# Side-chain swaps in a minibinder for a bacterial Roadblock/LAMTOR2 protein

The target is a bacterial Roadblock/LAMTOR2 domain-containing protein.

Target sequence: MTFSELVQKLQKDYGLEAALVVTTDGLVVDAATASGTEIDAEAIAANAVSGLLMLEALGQEFASTPRQAIIEFDRHLVLVAPLDQDTALVLVAAGSANLGRLRLAVRRLGTLTSEATPSVSA

Starting minibinder: DKVKIEIFEGYRIVARAIEIDGQLHVRMRIYDPDGRFKAKKLYKDAGINRKSLKRMGLSDEEAERVLEKLKPRVLKRVIRLGKRVVRQLLKQ

Folding the sequences together gives this model.
Amino acid sequence: MTFSELVQKLQKDYGLEAALVVTTDGLVVDAATASGTEIDAEAIAANAVSGLLMLEALGQEFASTPRQAIIEFDRHLVLVAPLDQDTALVLVAAGSANLGRLRLAVRRLGTLTSEATPSVSA
Amino acid sequence: DKVKIEIFEGYRIVARAIEIDGQLHVRMRIYDPDGRFKAKKLYKDAGINRKSLKRMGLSDEEAERVLEKLKPRVLKRVIRLGKRVVRQLLKQ
């Protein structure tokens, strides 16, 4: 499957404002955004990935890296999770979204994303 | 402009860093062993750009140095993602 198919499915199934796969350097790999959204999903994704990298220092105490970071704002939730050494998933949801459902959905992706590919054109 | 080229499973993966409106993008292209064009992708920059670096207090020269140091790392990552595409093409 492609990363494009992944983010489109997540955005649709969970009613997200945006779902993105980005490189850990902040390049957009593939994205899906809700019609009419006013958020700058790409800027949010880049900032979320930078924040995740800053949290790596916490992981040194546990000899591990963060699996997910979730940030709750008044009207939005932002979830960021590494997918592999090169990519991370960023989800932007309404603040009323079911947090537990989103966390579980991301946990279930672990084996499905190991062979995911960037969408390309010919 | 900085370019990284890697041969993987006989395919040629070409990643080129380009600047559009002050933002670093990477254009990736893949050619098969016969030299036929097979795939392309533009990876758009979401956050690394001259404007943001200058807002953080860097001079024009300092911002340019940061962008130049980042290009090799970014290109290597795009090449690794290109290898996934080649593996998928080989399955078809």
């Amino acid at each position: 499957m492609t990363f494009s198919e992944l983010v489109q499915k997540l955005q649709k199934d969970y009613g997200l404002e945006a779902a993105l796969v980005v490189t850990t350097d902040g390049l957009v790999v593939d994205a899906a955004t809700a019609s009419g959204t006013e958020i700058d999903a790409e800027a949010i994704a880049a900032n979320a990935v930078s924040g995740l990298l800053m949290l790596e220092a916490l992981g040194q105490e546990f000899a591990s890296t963060p699996r997910q970071a979730i940030i709750e704002f008044d009207r939005h939730l932002v979830l960021v999770a590494p997918l592999d050494q090169d990519t991370a998933l960023v989800l932007v949801a309404a603040g009323s979204a079911n947090l537990g459902r989103l966390r579980l959905a991301v946990r279930r992706l672990g084996t499905l994303t190991s062979e995911a590919t960037p969408s390309v054109s010919a | 402009d900085k370019v990284k080229i890697e041969i993987f499973e006989g395919y040629r993966i070409v990643a080129r860093a380009i600047e559009i409106d002050g933002q670093l993008h990477v254009r990736m292209r893949i050619y098969d062993p016969d030299g036929r064009f097979k795939a392309k992708k533009l990876y758009k920059d979401a956050g690394i750009n001259r404007k943001s670096l200058k807002r953080m207090g860097l001079s024009d020269e300092e911002a340019e140095r940061v962008l130049e140091k980042l290009k090799p790392r970014v290109l290597k990552r795009v090449i690794r993602l290109g290898k996934r595409v080649v593996r998928q093409l080989l399955k078809q």

All structures and outcomes here are computed rather than measured, with each effect inferred by comparing predicted interfaces.

## The binder's fourth strand and second helix

On this prediction, K40Q, Y43F and A46V together leave binding about the same. In the binder's fourth strand, Q40 keeps the backbone hydrogen bond to target S121, and F43 covers target L27, V29 and P118 just as tyrosine does. In the following loop, V46 retains its backbone bond to target G26 and adds packing against the target's V28, E42 and A46, to no net benefit. The starting design remains the parent, the one on which new swaps are made.

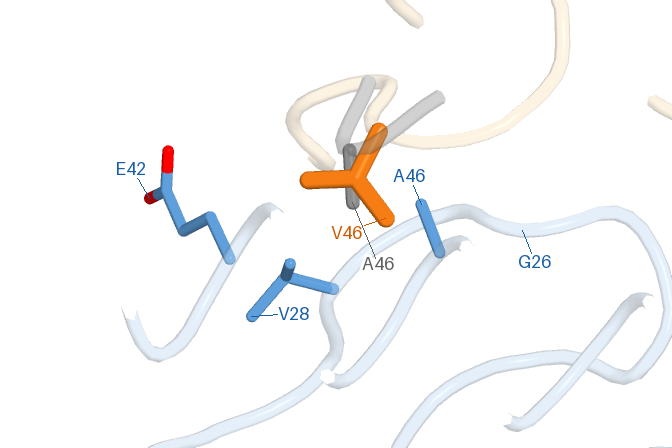
Binder A46V beside target G26, V28, E42 and A46, with the old side chain gray, the new one orange and target residues blue. These views use one predicted model apiece and draw its polar contacts as dashes; the text counts only contacts that most of the models share.

With K44N, D45K and R84E, predicted affinity is far lower than the parent's, and the model cannot place the binder reliably. Binder K44 bonds to target V28 through its backbone, and D45 only grazes the target. R84, on the binder's second helix, forms a salt bridge with target D84, so glutamate there would plausibly turn attraction into repulsion.

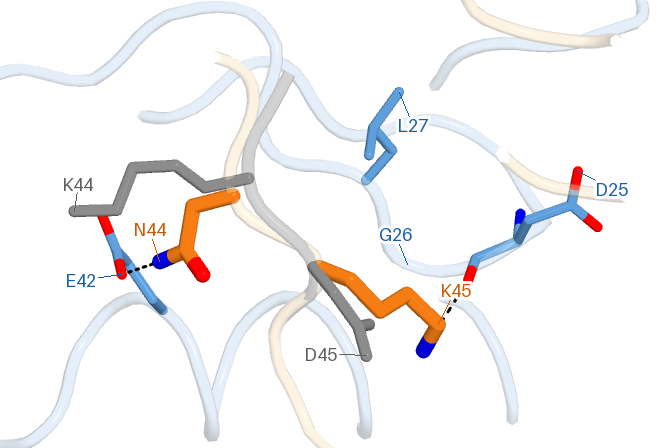
Binder K44N and D45K near target D25, G26, L27 and E42.

The design with M28Y, K41E and R77M is predicted to bind much more weakly, again without a dependable pose. Binder M28 hardly reaches target V120, but K41 pairs with target D30, and R77 with target D25 and D86. Reversing one charge and removing the other probably suits this acidic surface poorly.

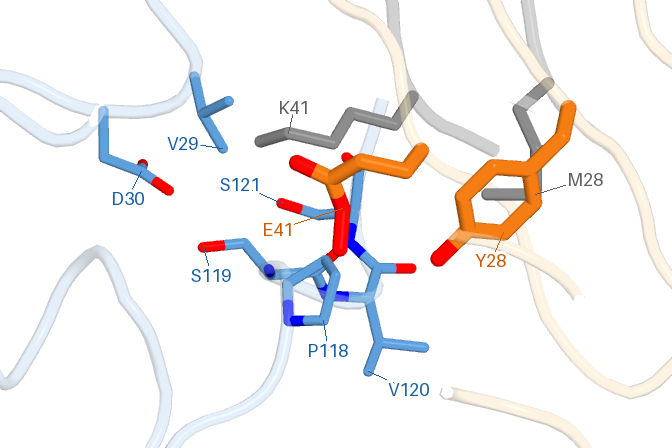
Binder K41E and M28Y with target V29, D30 and P118 to S121.

The helix swaps R73L, R77K and R80F fall far short of the parent in predicted binding, and the docking is uncertain. Binder R73 only brushes target D25, while R80 joins R77 at target D86. Phenylalanine cannot form that salt bridge, and lysine has fewer hydrogen-bond donors than arginine with which to span several partners.

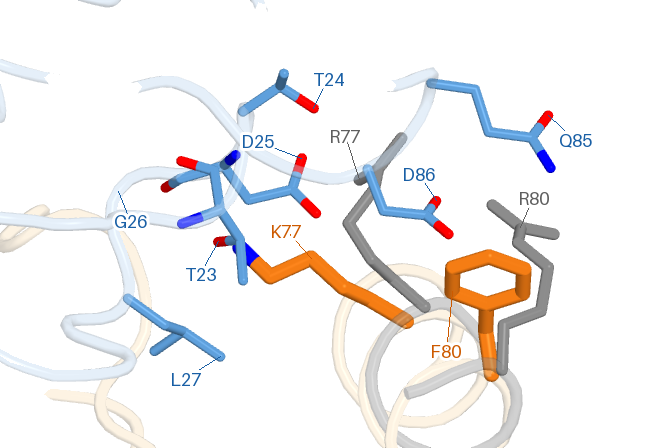
Binder R77K and R80F, laid onto the parent's pose, near target T23 to L27, Q85 and D86.

For Y43I, K44V and L81I, modelled binding deteriorates sharply and no clear complex emerges. In the parent, binder Y43 and L81 approach target P118 from strand and helix respectively. The replacements are hydrophobic but branch close to the backbone, so they may fill that space differently.

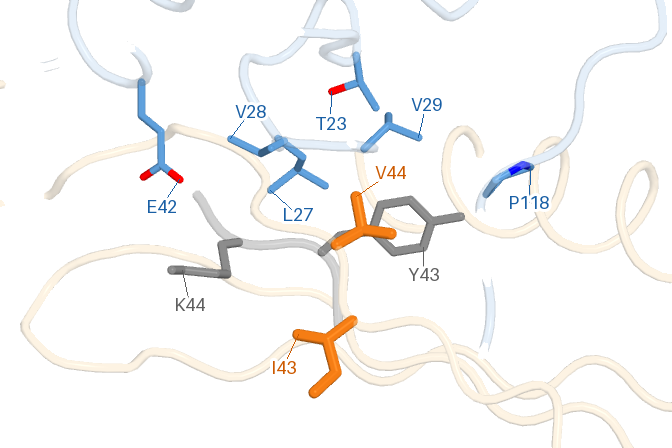
Binder Y43I and K44V, overlaid on the parent's pose, with target L27, V28, V29, E42 and P118.

## The target's C-terminal tail and the loop around D25

Carrying F37H, K41L and R84H, the binder is expected to interact far more weakly, and its position is unresolved. Binder F37 normally rests on target A122. K41 hydrogen-bonds to target V29 and S119 besides pairing with D30, tying a target strand to the tail. Leucine has no polar tip for this, and histidine is a short, mostly neutral substitute for binder R84.

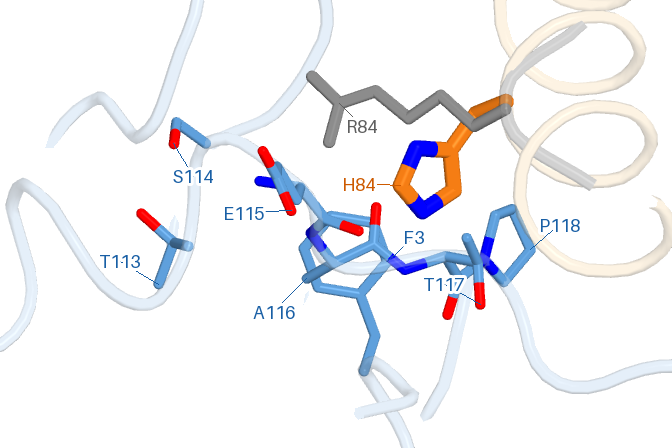
Binder R84H, laid onto the parent's pose, beside target F3 and T113 to P118.

Y43F, I48H and K91I would, by prediction, make binding stronger. Binder F43 keeps its hydrophobic partners, while H48 adds a hydrogen bond to the backbone of target D25. I91 gives up the lysine's salt bridge to target E115, which seems dispensable. Elsewhere, binder R77 gains packing on target D25, and R84 trades packing on target T117 for a bond to the S114 backbone. The histidine is a plausible contributor, though its effect is not isolated. This design becomes the parent, with all three swaps carried forward.

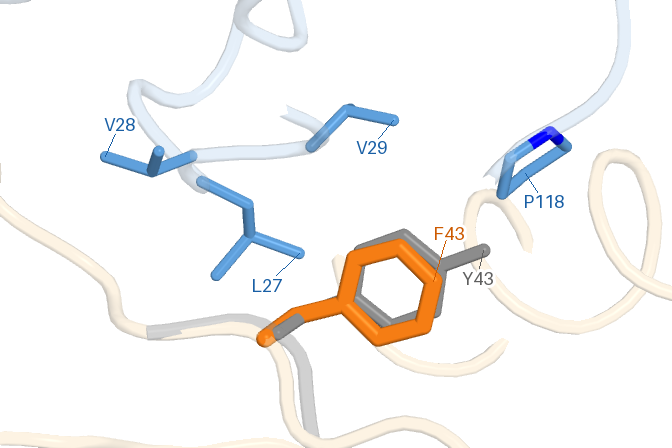
Binder Y43F against target L27, V28, V29 and P118.

The computed affinity of the K41R, D45F and R80F design is far below the new parent's, although it still docks. Binder R41 keeps the lysine's polar contacts but loses its packing on target V29 and P118. F45 touches target G26 as well as L27, while F80 forfeits the salt bridge to target D86. Binder V26 also leaves target L27, and H48 leaves D25. Keeping the charge at position 41 is not enough to sustain this combination.

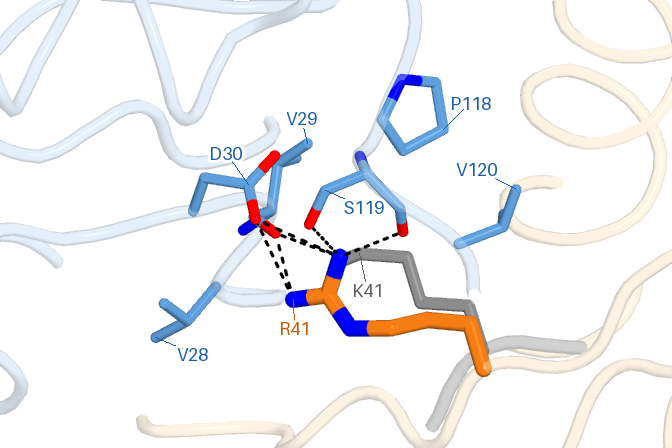
Binder K41R among target V28, V29, D30 and P118 to V120.

With K41L, D45N and R77K, the binder is modelled as much weaker and finds no settled position. Binder D45 lies against target L27 in this parent, and asparagine is similar in size. The likelier trouble is losing the K41 salt bridge to target D30 while disturbing the R77 network with target T24, D25 and D86.

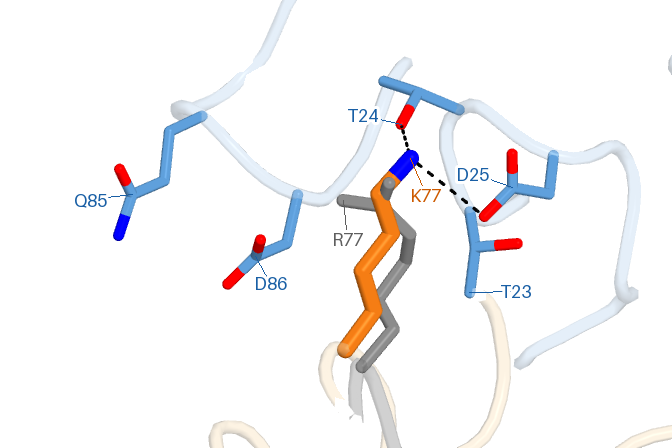
Binder R77K near target T23, T24, D25, Q85 and D86.

## The patch at target L27, V29 and P118, and its polar rim

The set F43N, K44E and L81I greatly underperforms the parent in the prediction, leaving the pose in doubt. Asparagine at binder position 43 would put a small polar group where a ring covers target L27, V29 and P118. E44 would also bring negative charge near target E42, and I81 reshapes the other approach to the proline.

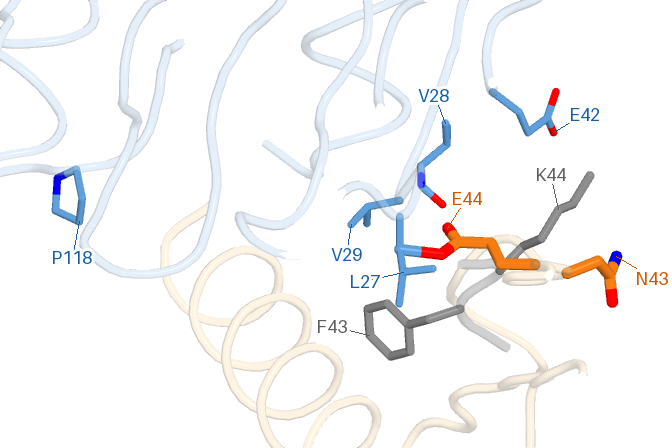
Binder K44E and F43N with target L27, V28, V29, E42 and P118.

Predicted binding drops steeply with K40E, L81D and R84K, and no trustworthy complex forms. Binder position 40 contacts the target through its backbone, but D81 would press a charge against target P118. Lysine at 84 keeps its charge, yet may not match arginine's hold on both target D84 and the backbone of T113, S114 and A116.

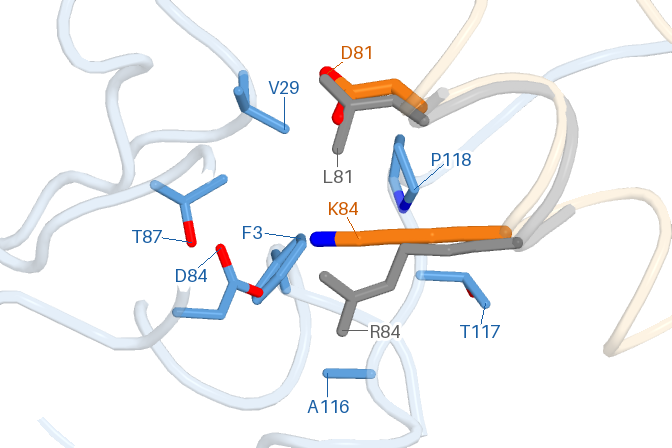
Binder R84K and L81D, overlaid on the parent's pose, near target F3, V29, D84, T87 and A116 to P118.

Bearing F43Y, R77L and L81M, the binder forms a weaker predicted interaction than the parent. Binder Y43 no longer packs on target P118, while M81 keeps that contact and extends to target D86 and T87. L77 still touches target D25 and D86, but both salt bridges and the hydrogen bond to T24 are gone. Binder R84 also loses its bond to target T113. The added packing apparently cannot repay these losses, although the complex does form without R77.

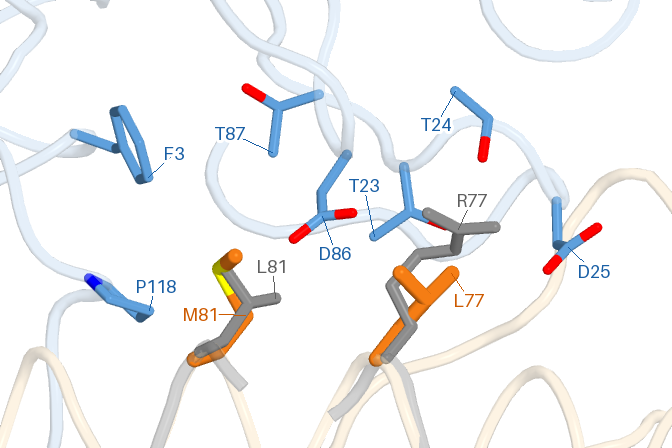
Binder R77L and L81M with target T23, T24, D25, D86, T87 and P118.

K40E, K41R and R84F are predicted to weaken binding greatly, with no reliable docking. Phenylalanine at binder position 84 offers nothing polar to target D84 or the tail's backbone, and arginine at 41 has already lost packing in an earlier design. Either could contribute, as could the charge reversal at 40.

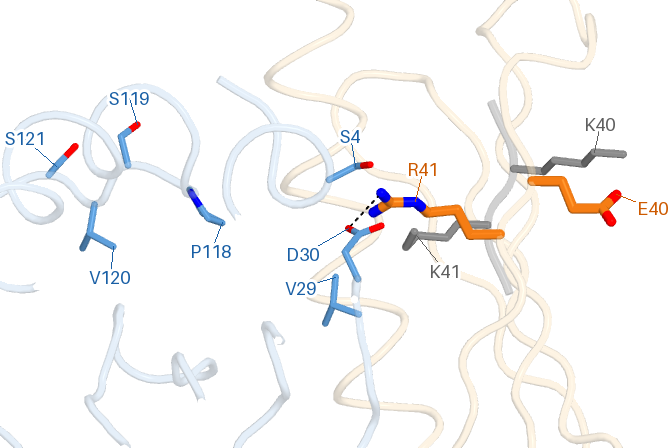
Binder K41R and K40E near target V29, D30 and P118 to S121.

Seemingly, the K41M, A46G and H48V design has far lower affinity in the model, which cannot settle on a pose. Methionine resembles the stem of binder K41 but lacks the amine that meets target D30. Glycine removes the methyl group touching target E42 and may loosen the binder's loop, while valine cannot make histidine's side-chain bond to target D25.

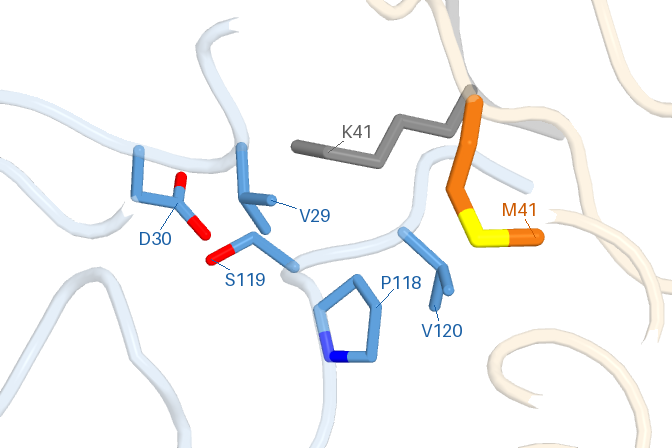
Binder K41M beside target V29, D30, P118, S119 and V120.

## The strand pairing at target V28 and the neighbouring helix

The design with F43R, K44P and R80K is computed to bind much more weakly, with no well-defined placement. Proline has no amide hydrogen and bends strands, so it could disrupt the pairing of binder position 44 with target V28. R43 would also bring charge onto the hydrophobic patch, and K80 alters the salt bridge to target D86.

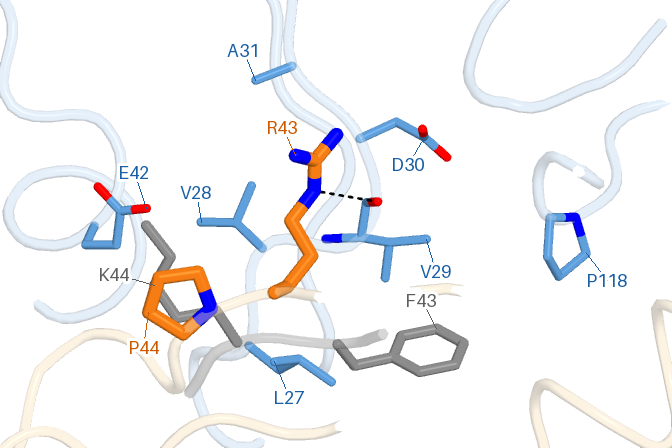
Binder F43R and K44P near target L27 to A31, E42 and P118.

Together, K41Q, K44A and R84Y rank far below the parent in predicted binding, and their pose is unreliable. Alanine could in principle keep the backbone bond to target V28. Glutamine and tyrosine can hydrogen-bond, but neither supplies the positive charge that binder K41 and R84 present to target D30 and D84.

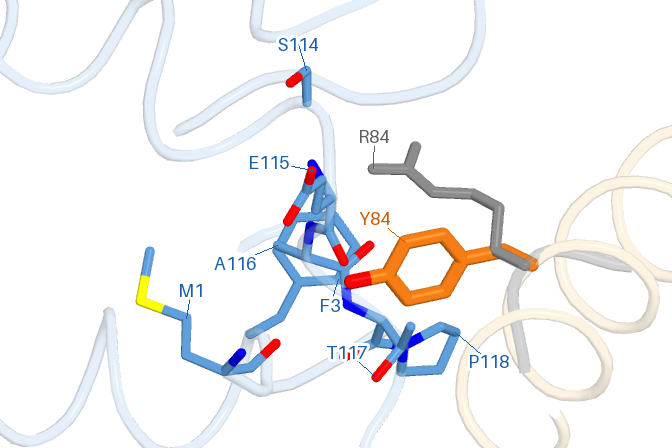
Binder R84Y, laid onto the parent's pose, near target M1, F3 and S114 to P118.

With F37V, R80K and L81E, expected binding worsens greatly and the complex is ill-defined. Valine shrinks the binder side chain resting on target A122, and lysine may hold target D86 less well. E81, like aspartate earlier, would put an acid against target P118, on an already negative surface.

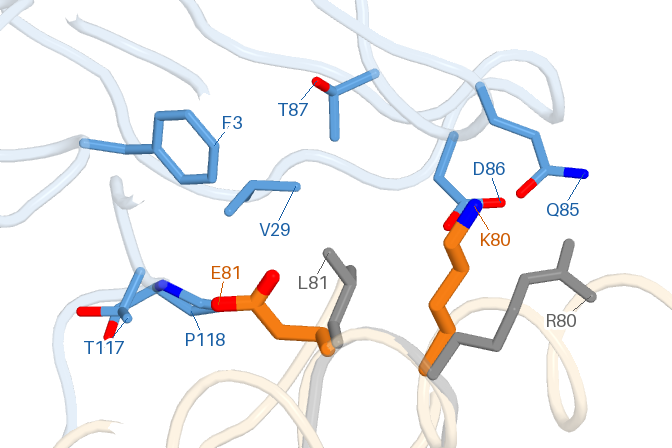
Binder L81E and R80K, overlaid on the parent's pose, with target V29, Q85, D86, T87 and P118.

Carrying Y11F, K40Q and V74H, the binder makes a stronger predicted interaction than the parent. Binder position 11, on the second strand, has no lasting target contact either way, and Q40 keeps the backbone bond to target S121. On the helix, H74 packs on target D25 and L27 as valine does. Binder R80 gains a hydrogen bond to target Q85, while H48 loses its contacts with target D25 and R77 its packing there. A polar ring may suit that acidic loop, but the contacts do not clearly explain the gain. These swaps are carried forward into a new parent.

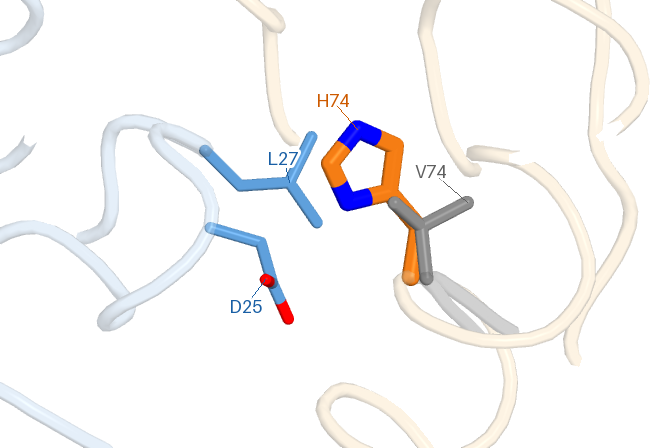
Binder V74H against target D25 and L27.

On this prediction, Q40T, K44F and A46R make binding weaker. Binder T40 keeps its backbone bond and adds packing on target S121. F44 still pairs with target V28 but loses the salt bridge that K44 makes to target E42 in this parent. R46 forms its own bridge to E42, which does not appear to be an equal exchange. The parent stays.

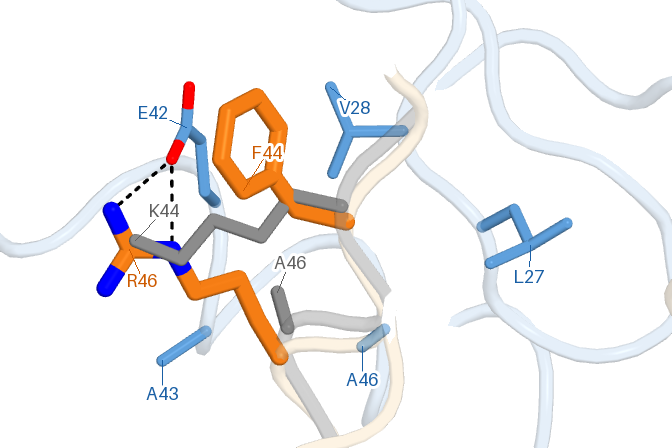
Binder A46R and K44F near the target's L27, V28, E42, A43 and A46.

## What the target favors

The best design carries Y11F, K40Q, Y43F, I48H, V74H and K91I. It has a confidently modelled interface and is predicted to bind far better than the start.

Final minibinder: DKVKIEIFEGFRIVARAIEIDGQLHVRMRIYDPDGRFKAQKLFKDAGHNRKSLKRMGLSDEEAERVLEKLKPRHLKRVIRLGKRVVRQLLIQ

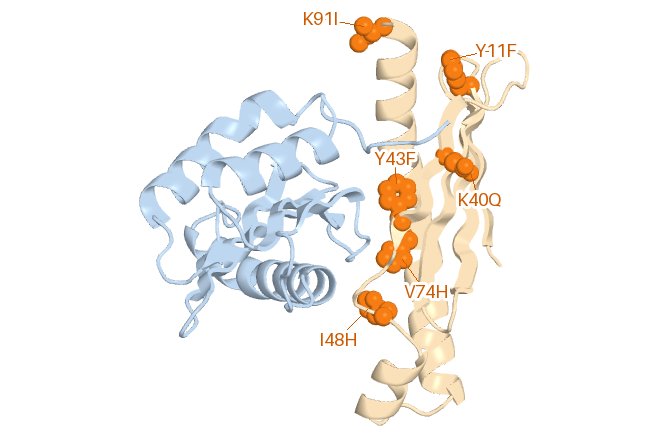
The whole final complex, with the target pale blue, the binder pale orange and side chains that differ from the start as orange spheres.

The predictions favor a binder strand that pairs with target V28 and S121 through its backbone, at positions 44 and 40. Lysine or glutamine serves at 40, and lysine at 44 can also reach target E42. Between them, lysine is preferred at 41, where its stem packs on target V29 and P118 and its tip meets D30. Every design replacing it fares far worse, even with arginine.

The hydrophobic contacts call for an aromatic ring at binder position 43 and leucine at 81, meeting at target P118. Binder V26 covers target L27, while F37, A39 and V85 lie along the tail.

On the binder's helix, the predictions favor arginines at 77, 80 and 84, facing target D25, D86 and D84. In the final design, binder R73 also forms a salt bridge with target D25, and H74 packs beside it. The salt bridge from position 91 appears expendable.

The swaps to avoid are those that bring acids to these charged sites, put polar or charged groups on the hydrophobic patch, or place proline in the pairing strand. Even arginine-to-lysine swaps appear only in much weaker designs. Since the swaps always come in groups, these preferences are inferences from recurring patterns and contacts.